Substitutions in a minibinder against an N-acetyltransferase

The target was an N-acetyltransferase: MDTRTARLSLHPVDELEARRIRDRAPDTDDTWADDYPFDGDLAAIGGFLRATEQNGDQRPFGYYQIRRQSDGLAVGGIGFKGRPDGDVVEVGYGLAPSARGQGYATEALMTVMQIAAAHGVTTIRADTDLDNVASQRTLEKAGFAQVGADSELYYFEARIAR

The starting minibinder was: MTREEIERRIREIVEELKREYLERYGLVVANMQIHFVSDKTVIVYMDYFMERGKQAWSLKNAFRRELLRRLRKALPGVKFKVLSWQ

Folding the sequences together gives this model.
Amino acid sequence: MDTRTARLSLHPVDELEARRIRDRAPDTDDTWADDYPFDGDLAAIGGFLRATEQNGDQRPFGYYQIRRQSDGLAVGGIGFKGRPDGDVVEVGYGLAPSARGQGYATEALMTVMQIAAAHGVTTIRADTDLDNVASQRTLEKAGFAQVGADSELYYFEARIAR
Amino acid sequence: MTREEIERRIREIVEELKREYLERYGLVVANMQIHFVSDKTVIVYMDYFMERGKQAWSLKNAFRRELLRRLRKALPGVKFKVLSWQ
């Protein structure tokens, strides 16, 4: 079931949709922006498909296609890197280049945090590249705090109060 | 080395390390996308999960660091990043 935000619809993909995304093979029911999917979406879809194969349907902790309400186009993805470990999950996201810079990632991220909270999650984790200032700002706006770093990545956490 | 030869070597190293980490720890490295920024600069996109849906930051970070170490040793003329979905 799709979750609506002010400007987006977050669609939890099923296995058939995920395969179409993996293969860059939209059917007549798919409406994708010209620059969707990008390599990050393909990595995430591969993870979703592998986890589904091994552990069954991951939803609501799967891949959500980010659809823009104004034109109905898929413009990115957001989702979870597996089911919760206790009360902890990891999140990832990305937008097609044409959809960046409009606050969509923050809007989507806050929404999936609410979905996770509704399923008992209290801690959400993310990482991003050291030079990805846009993602760092997105995470901060969504309430994540930097909790660590290594030579390649910053590590972020958000605590969700019930 | 051609891009094809570099790519083949990357895949060999990745598959070896994936088997090691799956066997020892249950870490599944689900997908790999190899992106050449230039002939000498490569980004490897990968995603991770534990077999039973657990999240293990230290373990995936250890995998990523060891992969970078092996890639840099095997292909010293190539600059690498290993990234996951944002």

Every structure described here, like every gain, loss or neutral effect, was a computational estimate rather than a measurement.

1. The first trial changed binder Arg72 to Pro in the second helix, where the arginine formed a salt bridge with target Glu152. As a result, predicted affinity was lost, and the starting design remained the incumbent, the best design so far. The variant could not be placed reliably on the target. Proline has neither a charge nor the backbone NH a helix relies on, so the lost bridge, a distorted helix or both may have been responsible.

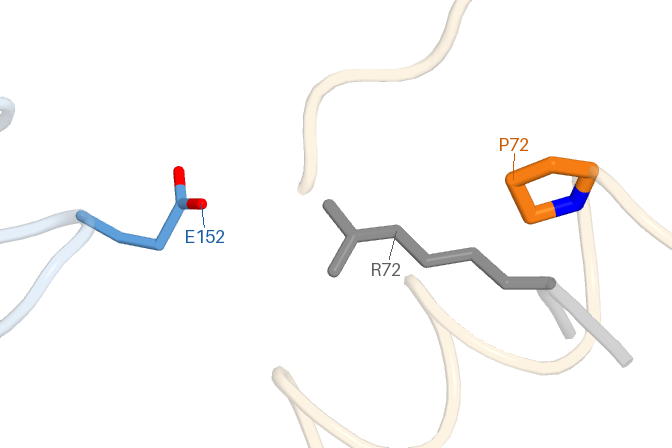
Binder Arg72 to Pro beside target Glu152, with the old side chain gray, the new one orange and target residues blue. The close-ups each come from a single predicted structure, whose polar contacts are dashed; the text follows the consensus of the predictions, so the two can differ.

2. Two loop substitutions came together, binder Gln55 to Ser and Trp85 to Phe. Gln55 hydrogen-bonded to the backbone of target Lys81, while Trp85 sat in a target pocket lined by Gly40, Ala44, Tyr63, Gly77, Ile78, Gly79, Gly92 and Tyr93. The pair was a predicted loss for binding and was dropped. No dependable model of the complex emerged. A smaller ring may have underfilled the pocket, but the two effects could not be separated.

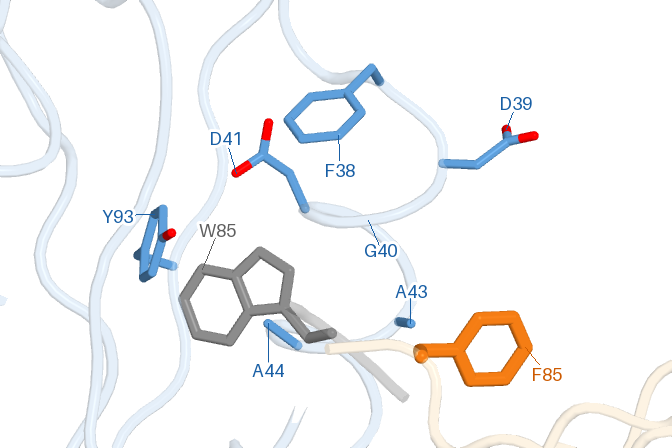
Binder Trp85 to Phe, with target residues including Phe38, Gly40, Ala44 and Tyr93.

3. Binder Lys54 to Arg, in a loop, was combined with Leu68 to His, in the second helix. The lysine rested against target Asp85 and the leucine against target Glu152. Predicted binding went down, and the incumbent stayed. With the binding mode uncertain, the contacts could not show which substitution mattered.

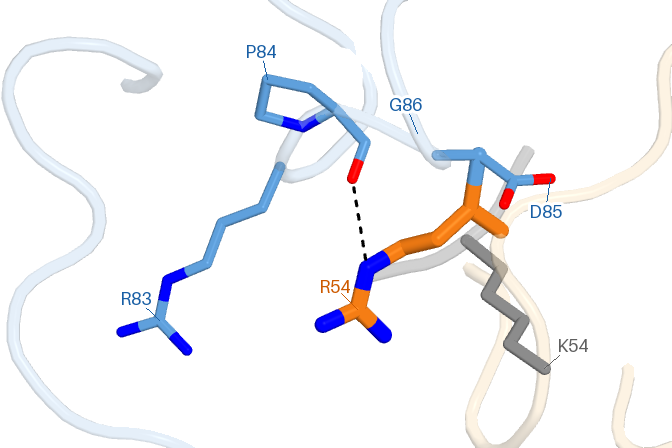
Binder Lys54 to Arg near target Arg83, Pro84, Asp85 and Gly86.

4. Binder Ser58 to Glu changed a position in the second helix that had no consistent contact with the target. Computed binding strength seemed higher than for the incumbent, and the substitution was carried forward. Glu58 formed a salt bridge with target Arg125, suggesting that the longer, acidic side chain reached a charge that serine could not use. Neighboring binder Trp57 also gained packing on target Glu90 and Ala126, and binder Arg65 replaced Asn61 in hydrogen bonding to target Tyr155.

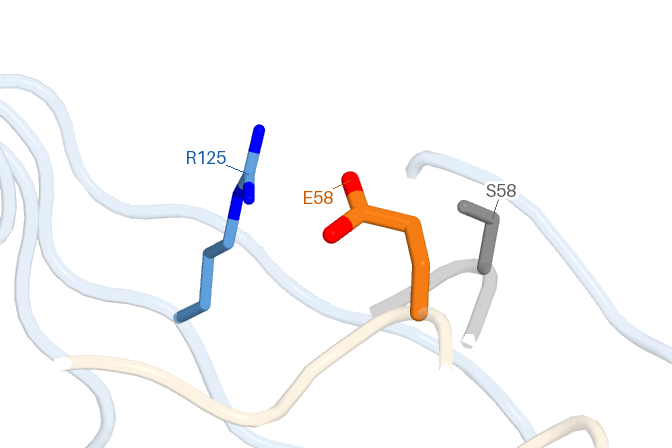
Binder Ser58 to Glu beside target Arg125.

5. Binder Leu68 to Tyr replaced the helix residue lying against target Glu152. This likely made a much looser binder, according to the prediction, so leucine was retained. There was no trustworthy bound structure to inspect. The position may suit a compact aliphatic side chain better than a polar ring, which would also fit the histidine in trial 3, though that was not tested alone.

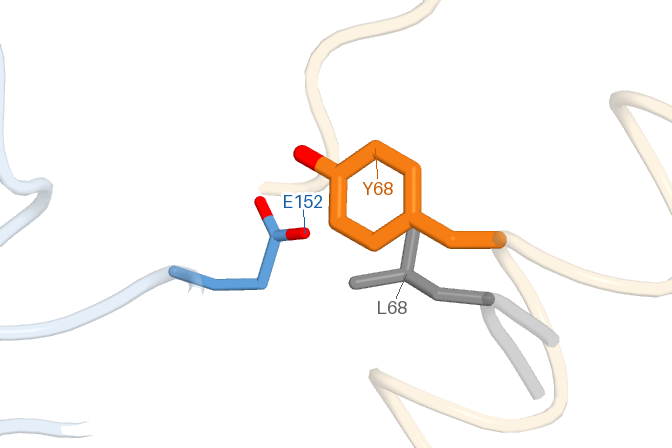
Binder Leu68 to Tyr beside target Glu152.

6. Binder Glu58 to Lys reversed the charge of the residue paired with target Arg125. A great deal of predicted affinity was lost as a result, and Glu58 stayed. The lysine found no lasting partner, and binder Trp57 lost its packing on target Glu90 and Ala126. Glutamate had now outranked both serine and lysine, as would be expected if the nearby arginine favored a negative charge.

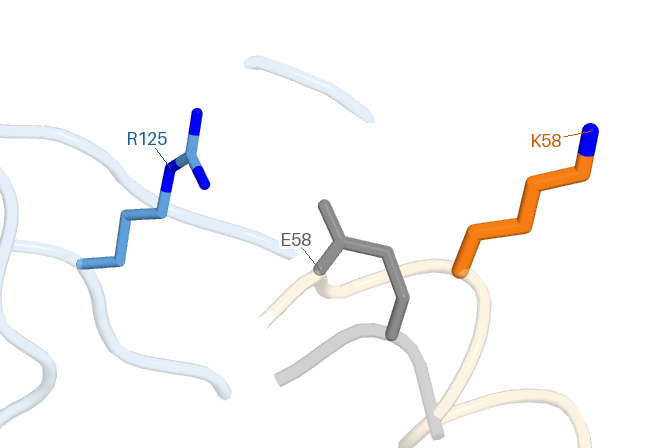
Binder Glu58 to Lys beside target Arg125.

7. Binder Gln33 to Arg and Asp47 to Phe changed the first and second strands. Gln33 lay against target Asp39 and Leu42, while Asp47 only grazed target Ala43, Ala44, Gly47 and Lys81. The pair was a large predicted gain for binding, and the variant became the incumbent. Arg33 formed a salt bridge with target Asp39 and contacted Leu42 and Ala43, although it also approached the like charge of target Arg24. Phe47 settled onto the residues that aspartate had scarcely reached. An aromatic ring probably suited this alanine- and glycine-rich helix face better than a carboxylate, which is costly to shield from water, but neither substitution could be credited alone.

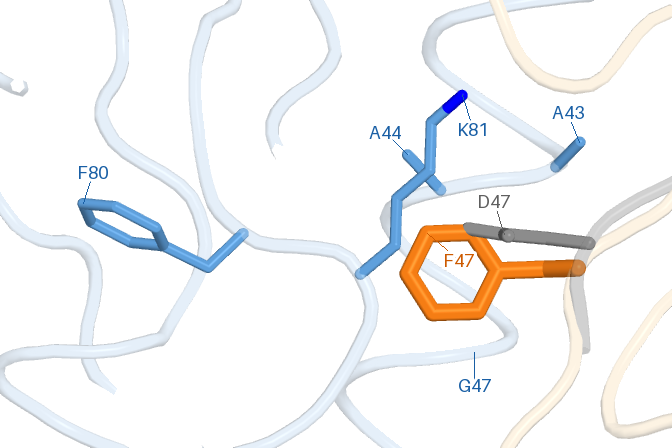
Binder Asp47 to Phe with target Ala43, Ala44, Gly47, Phe80 and Lys81.

8. Binder Phe49 to Ser was paired with Trp85 to Phe. Phe49, on the second strand, covered target Arg50, Ala51 and Gln54, and Trp85 occupied the glycine-rich pocket, here with a hydrogen bond to target Asp41. Modelled binding strength seemed far lower than for the incumbent, so neither was kept. The variant had no convincing placement. Shrinking both aromatic residues probably removed too much packing, and phenylalanine also lacks the indole NH that can donate a hydrogen bond.

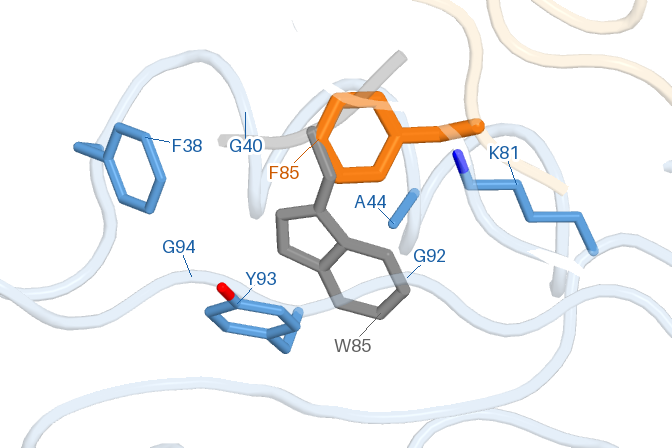
Binder Trp85 to Phe, laid onto the earlier design's pose, with target residues including Phe38, Gly40, Ala44 and Tyr93.

9. Binder Trp85 to Ser changed only the residue in that pocket, whose target contacts included Phe38, Tyr63, Ile78 and Tyr93. The prediction was for a far looser binder, and tryptophan stayed. No reliable complex was obtained. Glycines leave a pocket's backbone exposed for a broad, flat ring to lie against, and serine presumably left that space empty.

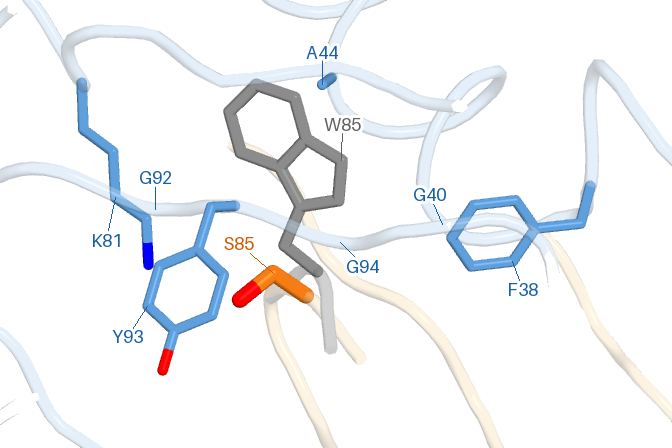
Binder Trp85 to Ser, with target residues including Phe38, Gly40, Gly92 and Tyr93.

10. Binder Arg52 to Asp reversed the charge of a loop residue whose backbone hydrogen-bonded to target Arg83. Predicted affinity was gained as a result, and Asp52 joined the incumbent. The backbone bond persisted, and the backbone of binder Glu51 gained hydrogen bonds to target Gln54 and Asn55. Binder Gly53 lost its bond to target Asn55, and binder Lys54 its salt bridge with target Asp85. The loop may have settled more favorably, or an acid may have been more welcome near target Arg83, although Asp52 made no salt bridge.

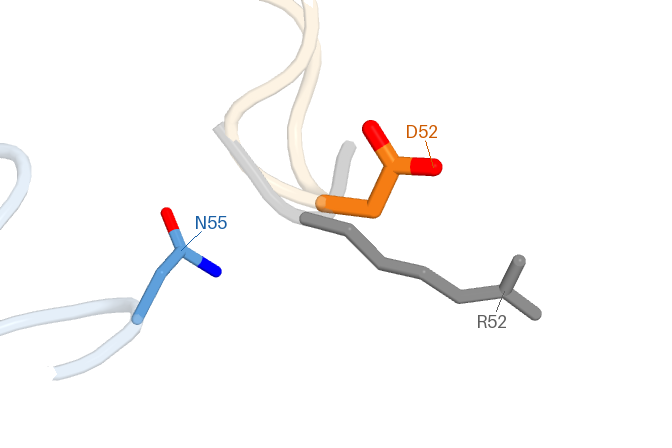
Binder Arg52 to Asp near target Asn55.

11. Binder Ala30 to Lys lengthened a first-strand residue that touched target Arg50. It was a computed loss for binding, so alanine remained. The lysine contacted target Gly47 as well as Arg50, but bringing a positive charge toward an arginine may have outweighed the added packing. Farther away, binder Gln86 lost its hydrogen bonds to target Asp127 and Thr128 and shifted toward Gly94 and Leu95, which complicated that reading.

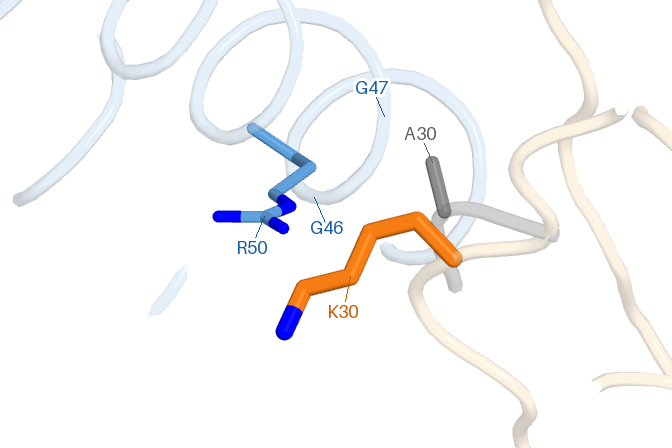
Binder Ala30 to Lys with target Gly46, Gly47 and Arg50.

12. Binder Phe49 to Arg came with Lys54 to Arg. Phe49 lay on target Arg50 and Ala51, and Lys54 on target Asp85. Predicted binding went down sharply, and both were discarded. The binder sat differently on the target: Arg49 had no stable contact, while Arg54 paired with target Glu157 close to the like-charged Arg125. Both variants lacking Phe49 had fared very poorly, hinting that its ring mattered, but each carried a second substitution.

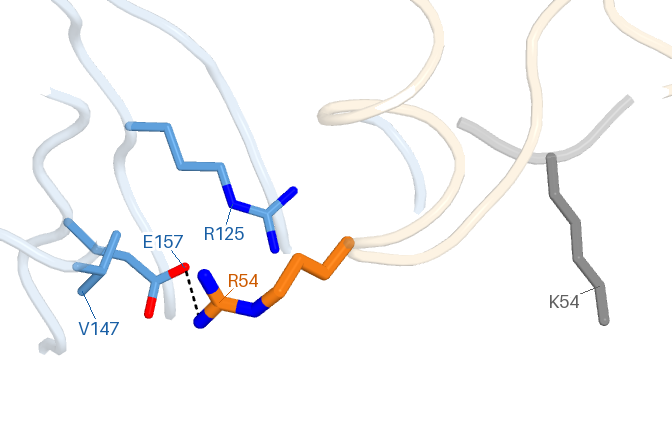
Binder Lys54 to Arg, with the old binder laid onto the new pose, near target Arg125, Val147 and Glu157.

13. Binder Gln86 to Thr shortened the C-terminal residue, which hydrogen-bonded to target Thr128 and to the backbones of Tyr93 and Asp127. Computed binding strength seemed about level with the incumbent, which was kept. Thr86 gave up those bonds and simply rested on target Tyr93, while the backbone of binder Trp85 gained a bond to target Lys81. The glutamine's bonds may have offered little advantage over bonding to water.

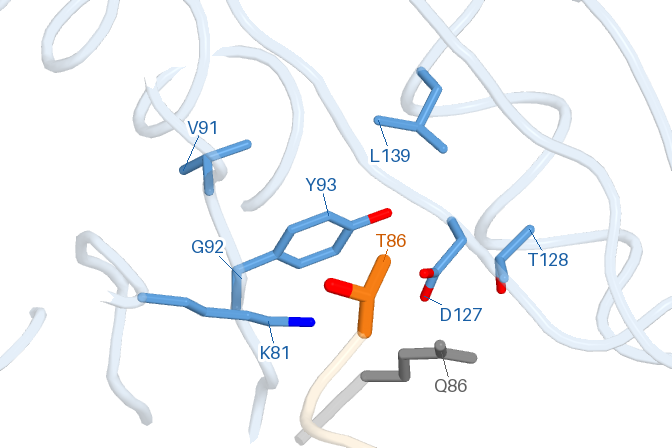
Binder Gln86 to Thr, with target residues including Lys81, Tyr93, Asp127 and Thr128.

14. Binder Ala56 to Ser added a hydroxyl to a loop residue that only brushed target Lys81. The binder was predicted to be neither tighter nor looser, and the substitution was not adopted. Serine made the same glancing contact, so there was probably little for either small side chain to do.

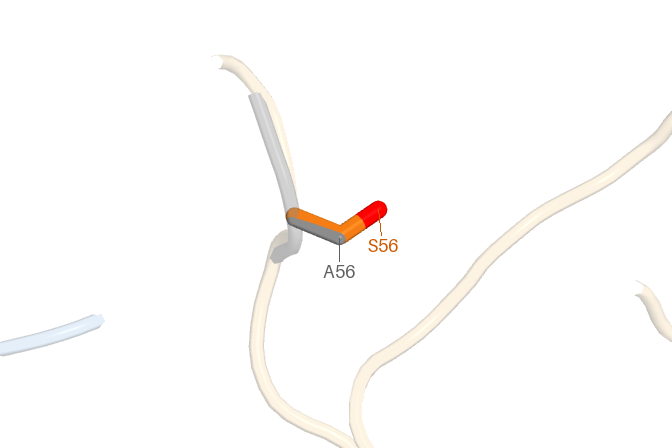
Binder Ala56 to Ser, with no target residue close enough to be drawn.

15. Binder Trp57 to Glu replaced a ring on the second helix that spanned target Glu90, Arg125, Ala126, Asp127 and Tyr155. The result was a large loss of predicted affinity, and Trp57 was retained. The bound arrangement could not be modelled with confidence. Although target Arg125 was nearby, glutamate probably sacrificed broad packing on these strands while bringing a negative charge toward two target acids.

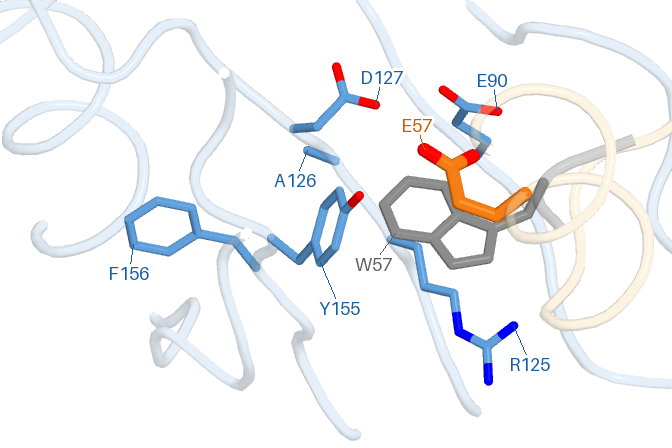
Binder Trp57 to Glu, laid onto the earlier design's pose, with target Glu90, Arg125, Ala126, Asp127, Tyr155 and Phe156.

16. Binder Gly53 to Lys and Gln55 to Trp enlarged two loop residues that both made backbone-to-backbone hydrogen bonds with target Arg83. Gln55 also lay against target Gly82 and Asp85. The pair was a heavy predicted loss for binding and was dropped. Lys53 hardly reached target Asp85, Trp55 made no consistent contact, and binder Glu51 and Asp52 lost their backbone bonds to the target too. The loop's fit may have depended on glycine's conformational freedom, a slimmer residue at position 55, or both.

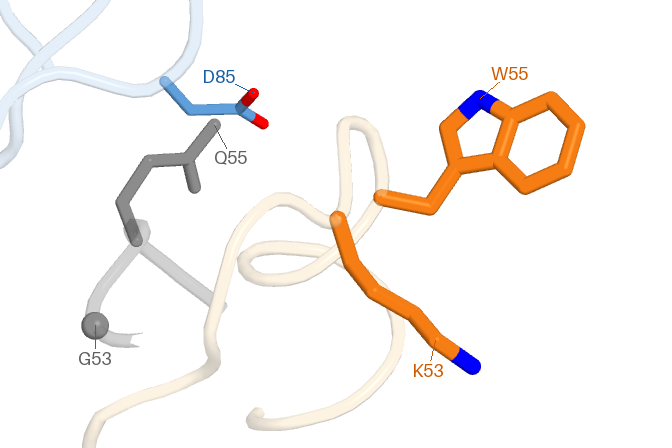
Binder Gly53 to Lys and Gln55 to Trp near target Asp85, with the old binder laid onto the new pose.

17. Binder Phe47 to Trp enlarged the second-strand ring covering target Ala43, Ala44, Gly47 and Lys81. Predicted binding stayed roughly put, and the incumbent kept phenylalanine. Tryptophan touched the same residues, suggesting that either ring covered this patch and that extra bulk added little.

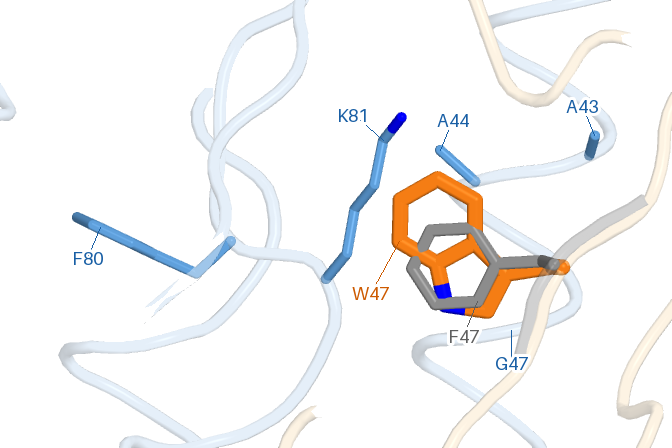
Binder Phe47 to Trp with target Ala43, Ala44, Gly47, Phe80 and Lys81.

The best design overall came from trial 10 and was predicted to bind far better than the start. It carried Gln33 to Arg, Asp47 to Phe, Arg52 to Asp and Ser58 to Glu: MTREEIERRIREIVEELKREYLERYGLVVANMRIHFVSDKTVIVYMFYFMEDGKQAWELKNAFRRELLRRLRKALPGVKFKVLSWQ

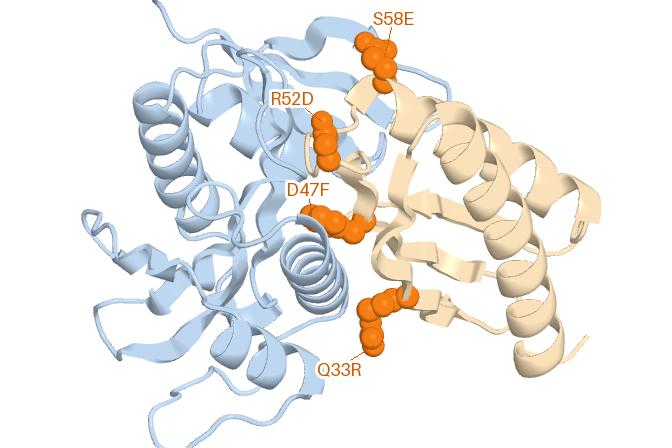
The whole final complex, with the target pale blue, the binder pale orange and the side chains that differ from the start as orange spheres.

Against this target, the predictions favored a binder anchored by large aromatic side chains. The clearest cases were binder Trp85 in the glycine-rich pocket and Trp57 on the strands around target Arg125 and Tyr155. Against the target helix, binder position 47 accepted Phe or Trp about equally, and Phe49 appeared worth keeping, although the case for needing a ring at either position came from paired substitutions.

Around those anchors, the predictions favored complementary charge: binder Arg72 opposite target Glu152, binder Arg33 opposite target Asp39 (introduced only together with Phe47), and binder Glu58 near target Arg125, though that bridge was not among the final model's steady contacts. The binder loop running along target Arg83 did best with Asp52 and with Gly53 and Gln55 left in place to make their backbone bonds. Binder positions 56 and 86 tolerated Ser and Thr, respectively. The predicted choices to avoid in the binder were lysine at 30 or 58, tyrosine at 68, proline at 72, added bulk at 53 and 55 together, and a smaller, polar residue in place of either anchoring tryptophan.